# Shaping a minibinder against a Faecalibaculum exonuclease domain

The target was an exonuclease domain-containing protein from Faecalibaculum.

Target sequence: MGKGKELFTPLDSYIMLDLETTGLRPHQAKILEIGMIKVVDRKAVATFQALVNPGCIIDPFITRLTGITPDMAAGADSLEQVMPWAVEFMEDLPVLAYNAGFDLAFLKDLHPAWQDVLAVARGMWPEEKSHSLKAMSRLLKVRRGTHRALDDCIAAMDVYECAKSLIRRQDLDFAKVYRAGKRKRAKIKA

Starting minibinder: MKKKKRLKIFKKRNKKLLEKKGVELELRPFENFGDAEGFILKKGNISIFFFELDEEFIRRYLK

Predicted complex (target, then binder):
């Protein structure tokens, strides 16, 4: 699986990506929904949303979490049918996601330049106990996700733009913040 | 007026191709952005929303 180039600078034009899936392991799980926001010069200019037929059984827990029922998924196009539209939407823009390694693992044939919003959050707020999208959205008082892909894209975009603004206002180095967030917790035991 | 007129012109010029590809295009408010009016392209379960009508981009889907 080849990722494209990881970017360490603040990005003003990008695709914010979020996937809803049948599970947490990319080798076993399938895509259920693709959400994207295209941002150009720090302005959201377009969104993409598509349900995807995963071709497998959907655990009732996933339906309760996402609101995506088996009937909804069965009525949707396959990933093969949706992916050309998604790729066209992405153009050449770098791809951002909340925990981007997860989402990119599902997009095996794509090698976009990329950045991980979770790493930005971890680097900017290292003292927070949770850096989940839900926790950060609440902390920053921005729009919140609903476990539907486009709503989660919007939440992730808000977190990213807020973090960039604070990094600039506090005269911090974005690349250093990002690299710090990429490092794992080394001191979790007393 | 401005967006509605642009949409009508685009749909009229591309009517046959839109029908052939099963693509619907409409103007409506987008809840996630304060009900700002924009353009929604739909094909099956795929929805693409634009704040401004991007005719070149849409034509790439119709190709």
């Amino acid at each position: 699986m080849g990722k494209g180039k990881e970017l360490f600078t603040p990005l003003d034009s990008y695709i914010m990506l979020d996937l809803e899936t049948t599970g947490l392991r990319p080798h076993q799980a399938k895509i259920l929904e693709i959400g994207m926001i295209k941002v150009v010069d720090r302005k959201a200019v377009a969104t993409f949303q598509a349900l995807v037929n995963p071709g497998c059984i959907i655990d009732p827990f996933i339906t309760r979490l996402t609101g995506i029922t088996p009937d909804m998924a069965a009525g949707a196009d396959s990933l093969e049918q949706v992916m050309p539209w998604a790729v066209e939407f992405m153009e050449d823009l770098p791809v951002l996601a909340y925990n981007a390694g997860f989402d990119l693992a599902f997009l095996k044939d794509l090698h976009p330049a990329w950045q991980d919003v979770l790493a930005v959050a971890r680097g900017m707020w290292p003292e927070e106990k949770s850096h989940s999208l839900k926790a950060m959205s609440r902390l920053l008082k921005v729009r919140r996700g609903t476990h539907r892909a486009l709503d989660d894209c919007i939440a992730a975009m808000d977190v990213y733009e807020c973090a960039k603004s604070l990094i600039r206002r506090q005269d911090l180095d974005f690349a250093k913040v990002y690299r710090a967030g990429k490092r794992k917790r080394a001191k979790i035991k007393a | 007026m401005k967006k509605k007129k642009r949409l009508k012109i685009f749909k009229k010029r591309n009517k046959k191709l839109l029908e052939k590809k099963g693509v619907e295009l409409e103007l409506r408010p987008f809840e996630n952005f304060g009900d700002a009016e924009g353009f929604i392209l739909k094909k099956g379960n795929i929805s693409i929303f634009f704040f401004e009508l991007d005719e070149e981009f849409i034509r790439r889907y119709l190709k």

All structures and binding outcomes here came from computation, not from experiments.

## The binder's third strand and nearby loops

The first step made the binder substitutions Ile48Val and Phe51Tyr. Ile48, in the third strand, sat against target Phe48, Trp85 and Phe89, while loop residue Phe51 touched target Ala44 and Val45. The pair was predicted to weaken binding, so the starting design remained the parent, the base for further substitutions. Tyr51 kept the old contacts, but Val48 no longer reached Trp85, suggesting that valine was too short for this aromatic patch.

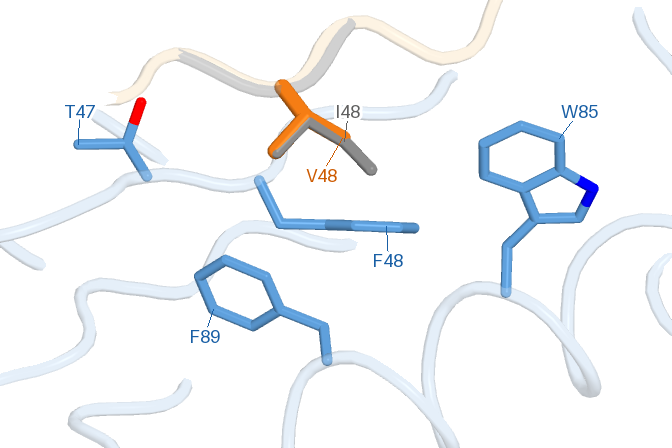
Ile48Val beside target Phe48, Trp85 and Phe89, with the old side chain gray, the new one orange and target residues blue. Only one of the repeated predictions is pictured each time, with dashes for its possible hydrogen bonds; the text counts only contacts that most of the models share.

Phe30Met and Phe33Val replaced two loop rings, the first resting on target Thr47 and Leu150, the second on Ala44 and Ile154. Predicted binding weakened. Neither replacement held a steady contact, so this surface may need the breadth of at least one ring.

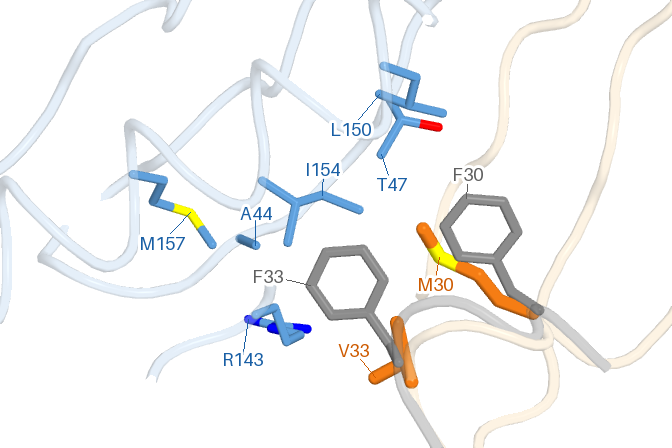
Phe30Met and Phe33Val near target Ala44, Thr47, Leu150 and Ile154.

Next came Asn45Lys and Ser47Glu. Loop residue Asn45 touched target Ala76, and strand residue Ser47 paired its backbone with target Gln49. Modelled binding was about the same, and the parent stayed. Lys45 added a backbone hydrogen bond to target Leu51 and contact with Gly75, while Glu47 kept the pairing. The extra contacts brought no evident net benefit.

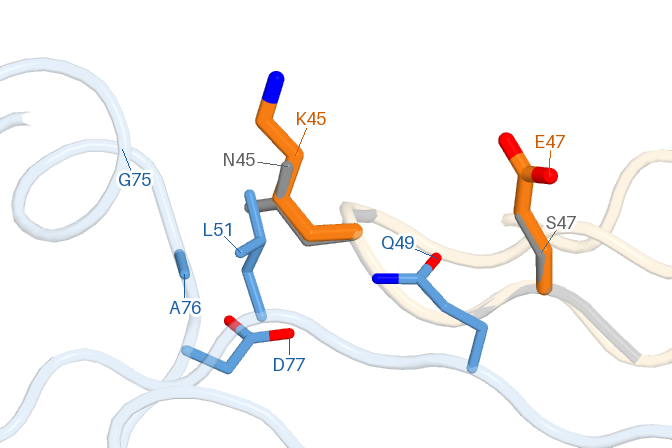
Asn45Lys and Ser47Glu with target Gln49, Leu51, Gly75 and Ala76.

Ser47Glu was then paired with Asn32Gln. Loop residue Asn32 hydrogen-bonded to target Arg143 and Asp151 and leaned on Ile154. Binding was predicted to change little, and neither substitution was kept. Both positions retained their contacts, plausibly because glutamine preserves the amide and position 47 bonded through its backbone.

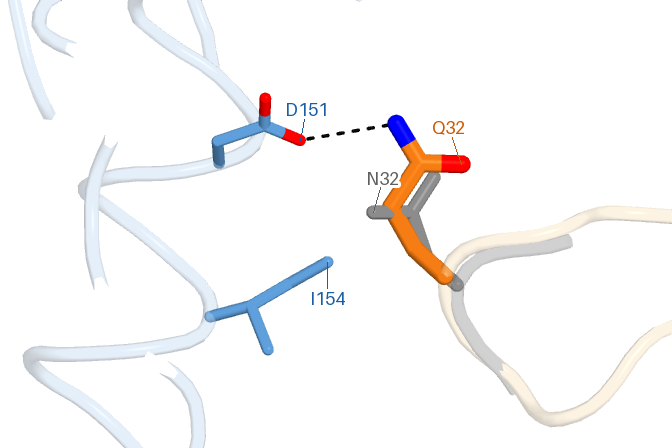
Asn32Gln beside target Asp151 and Ile154.

## Around target Trp85 and Glu88

Leu41Phe and Lys43Trp put rings at two second-strand positions that lay against target Trp85. This step was predicted to weaken binding. Trp43 still contacted Trp85, but Phe41 only grazed it, and binder Ile48 lost touch with it. The added bulk may have disturbed the fit.

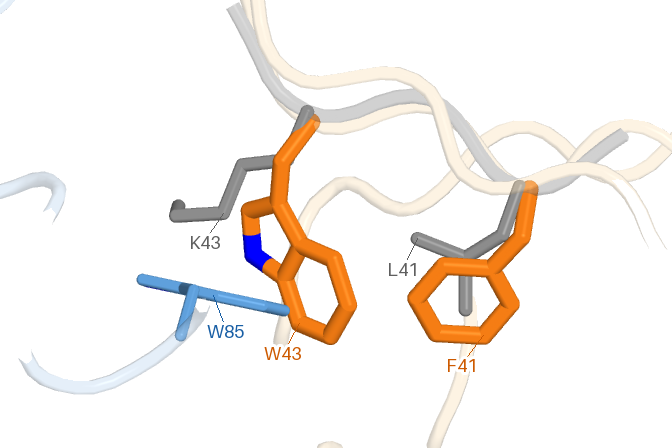
Leu41Phe and Lys43Trp around target Trp85.

Leu41Lys and Phe49Glu introduced charges where Leu41 met target Trp85 and third-strand Phe49 paired with the backbone of target Thr47. Predicted binding fell sharply. Those contacts survived, but binder Arg60 lost its packing and salt bridge with target Glu88. Binder Phe57 also traded target Phe89 for Lys38, while binder Tyr61 picked up Phe89. Charging the strands may have shifted the helix carrying these three binder residues.

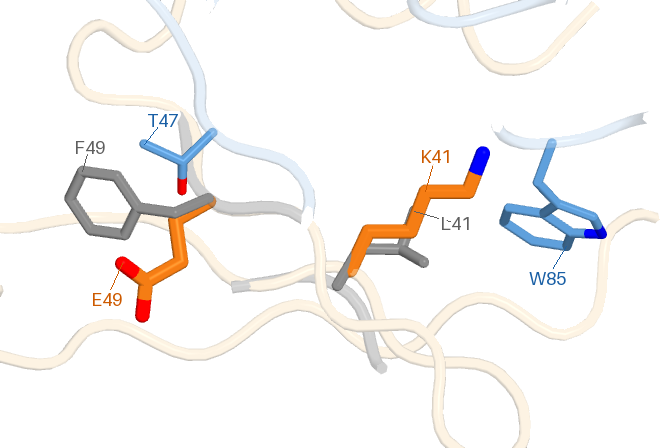
Leu41Lys and Phe49Glu with target Trp85 and Thr47.

The next step combined Phe50Glu and Arg60His. Strand residue Phe50 rested on target Ala46, and Arg60 formed salt bridges with target Glu88 and Glu91. The pair was predicted to weaken binding greatly. Glu50 still touched Ala46 and His60 touched Glu88, but both bridges vanished. Losing that charge pairing, placing an acid against alanine, or both could have been responsible.

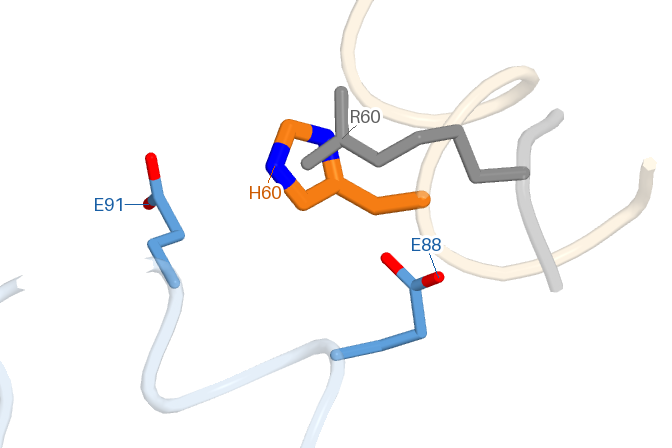
Arg60His near target Glu88 and Glu91.

Val23Ile and Tyr61Met followed. Loop residue Val23 only brushed target Trp85, while helix residue Tyr61 hydrogen-bonded to its backbone and lay against both it and target Glu88. These substitutions were predicted to strengthen binding, and both entered the parent. Ile23 and binder Phe57 now packed against Trp85, and Met61 kept the tyrosine's packing partners. Fuller nonpolar coverage of the tryptophan probably outweighed losing the hydrogen bond and binder Arg60's bridge to target Glu91.

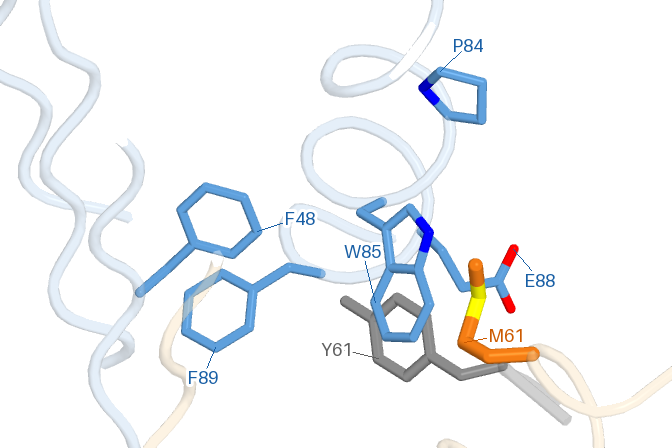
Tyr61Met among target Pro84, Trp85, Glu88 and Phe89.

## The ends of the third strand and the binder's second helix

Asn45Lys and Phe51Asp changed the loops flanking the third strand, where Asn45 touched target Ala76 and Phe51 covered target Ala44 and Val45. Predicted binding strengthened, making this the new parent. Lys45 bonded to the backbone of target Leu51 and packed against Leu51, Gly75 and Ala76. Asp51 kept a backbone bond to Val45 and gained a salt bridge with target Lys43, while binder Phe30 settled onto target Ala44, Val45 and Ala46. Since Lys45 had brought no gain alongside Glu47, the aspartate seemed the likelier contributor, though it was never tested alone.

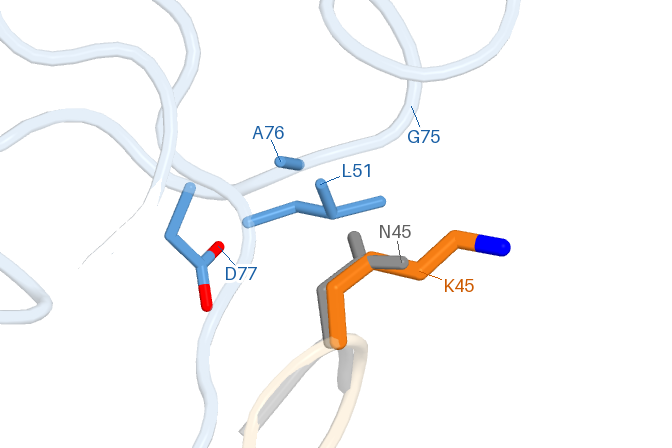
Asn45Lys beside target Leu51, Gly75 and Ala76.

Ser47Glu and Met61Tyr were tried on this parent, in which Ser47 paired with target Gln49 and Met61 touched target Trp85 and Glu88. Modelled binding weakened. Glu47 kept its pairing and Tyr61 hydrogen-bonded to the backbones of target Trp85 and Phe89, but binder Phe30 left target residues 44–46. The added bonds apparently did not compensate.

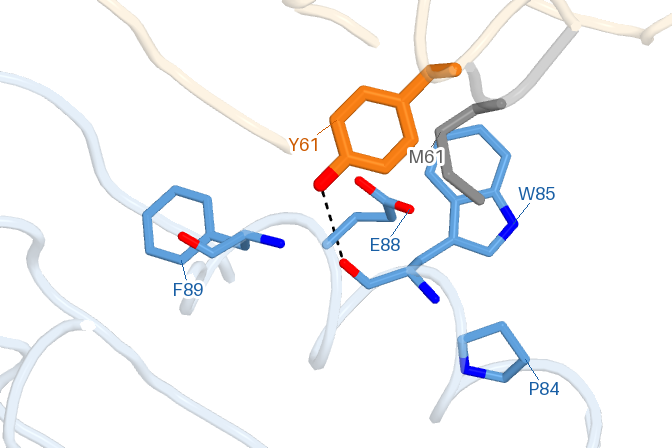
Met61Tyr with target Trp85, Glu88 and Phe89.

Another step joined Gly44Arg, at a loop position with no steady target contact, to Met61Tyr, beside target Trp85 and Glu88. It was predicted to weaken binding severely. The variant could not be placed on the target with confidence, so contacts offered no explanation.

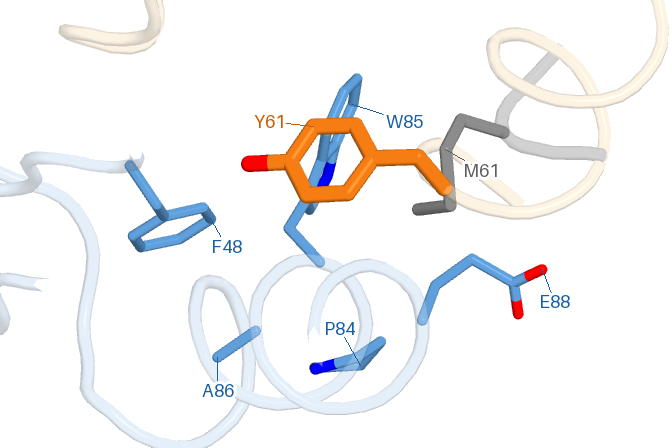
Met61Tyr near target Trp85 and Glu88, with the variant overlaid on the parent's pose.

Asn32Gln and Phe50Leu came next. Asn32 now contacted target Arg143 and Ile154, whereas Phe50 only skimmed target Val45 and Ala46. The prediction was weaker binding. Both replacements kept those contacts, but binder Phe30 again lost target residues 44–46, hinting at an indirect effect on its loop.

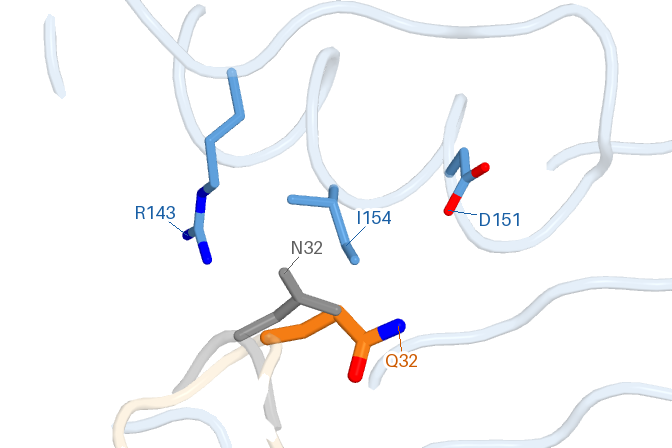
Asn32Gln among target Arg143, Asp151 and Ile154.

Phe50Leu was also combined with Asp51Phe, changing both the lightly touching ring and the aspartate paired with target Lys43. This was predicted to weaken binding. Leu50 made little contact, and Phe51 covered target Ala44 and Val45 without the salt bridge. Binder Arg60 regained target Glu91, but binder Phe30 lost target residues 44–46. The result fitted a preference for aspartate at 51, although Leu50 may have contributed.

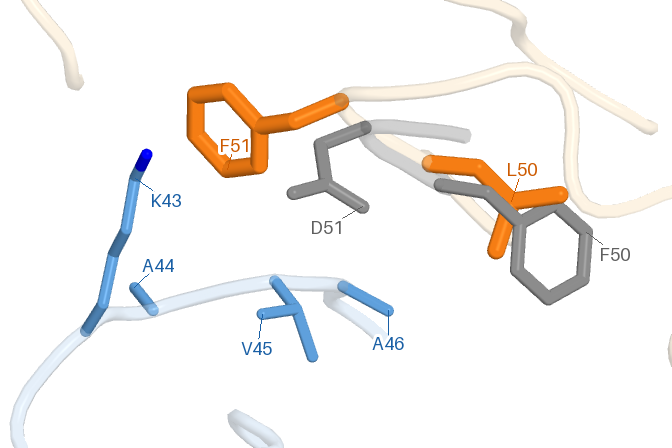
Phe50Leu and Asp51Phe beside target Lys43, Ala44, Val45 and Ala46.

Gly44Arg and Ile58Val altered a loop and a helix position, neither in steady contact with the target. Computed binding weakened. Arg44 gained a salt bridge to target Asp77 and a hydrogen bond to the Gly75 backbone, yet binder Phe30 slipped off target residues 44–46. Glycine may have allowed a turn that arginine strained, though neither Arg44 variant isolated that effect.

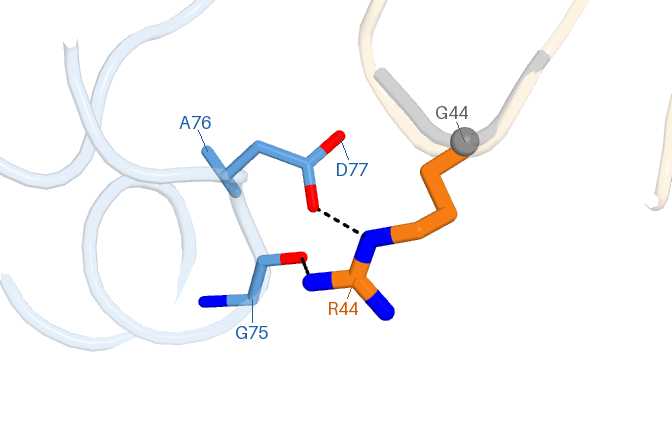
Gly44Arg near target Gly75, Ala76 and Asp77.

Asn32Gln was then paired with Met61Tyr. Asn32 met target Arg143 and Ile154, and Met61 met target Trp85 and Glu88. Binding was predicted to weaken greatly. Those contacts persisted and Tyr61 added a bond to the Trp85 backbone, while binder Phe30 lost the same patch. The contacts did not explain the size of the drop, but every return to Tyr61 had fared worse, suggesting that flexible methionine fitted better.

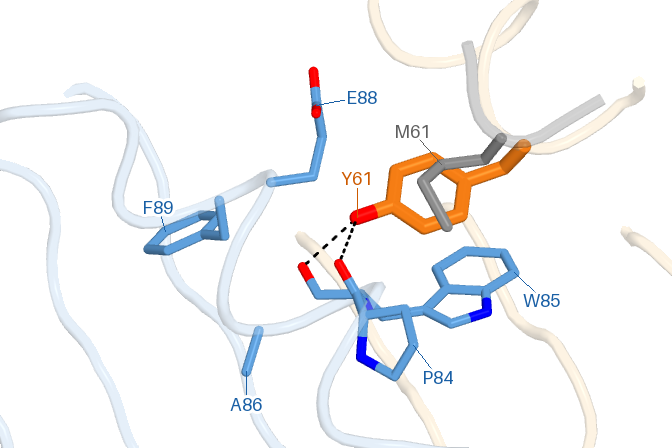
Met61Tyr beside target Pro84, Trp85, Glu88 and Phe89.

## What this target wants

The best design carried Val23Ile, Asn45Lys, Phe51Asp and Tyr61Met. It had a confidently modelled interface and was predicted to bind far more strongly than the start.

Final minibinder: MKKKKRLKIFKKRNKKLLEKKGIELELRPFENFGDAEGFILKKGKISIFFDELDEEFIRRMLK

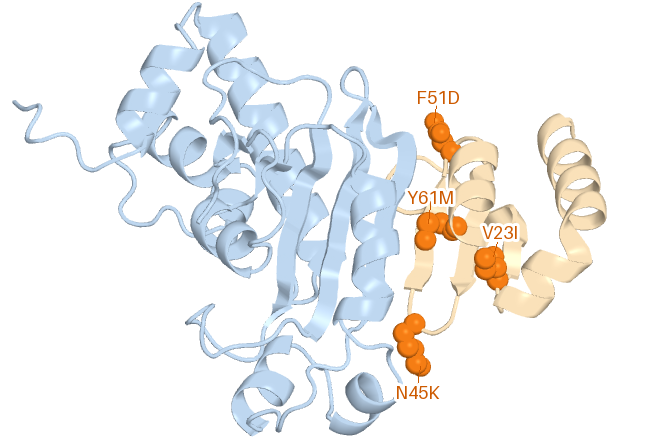
The final complex, with the target pale blue, the binder pale orange and side chains that differ from the start as orange spheres.

The predictions favored a binder strand paired with the target's backbone through binder positions 45, 47, 49 and 51, with lysine at 45 and an acid at 51 facing target Lys43. They favored surrounding target Trp85 with nonpolar side chains, here binder Ile23, Leu41, Ile46, Ile48, Phe57 and Met61, joined by binder Lys43. Aromatic rings at binder 30 and 33 covered the target's strand and Ile154, an amide suited position 32, and binder Arg60 supplied a positive charge for target Glu88.

Because substitutions came in pairs, the cautions are tentative. The predictions disfavored removing the rings at binder 30 and 33, shortening Ile48, putting rings at 41 and 43, charging the hydrophobic strand positions, and replacing Gly44, Phe50, Arg60 or Met61. Extra hydrogen bonds were no guarantee of stronger predicted binding, especially when packing was lost elsewhere.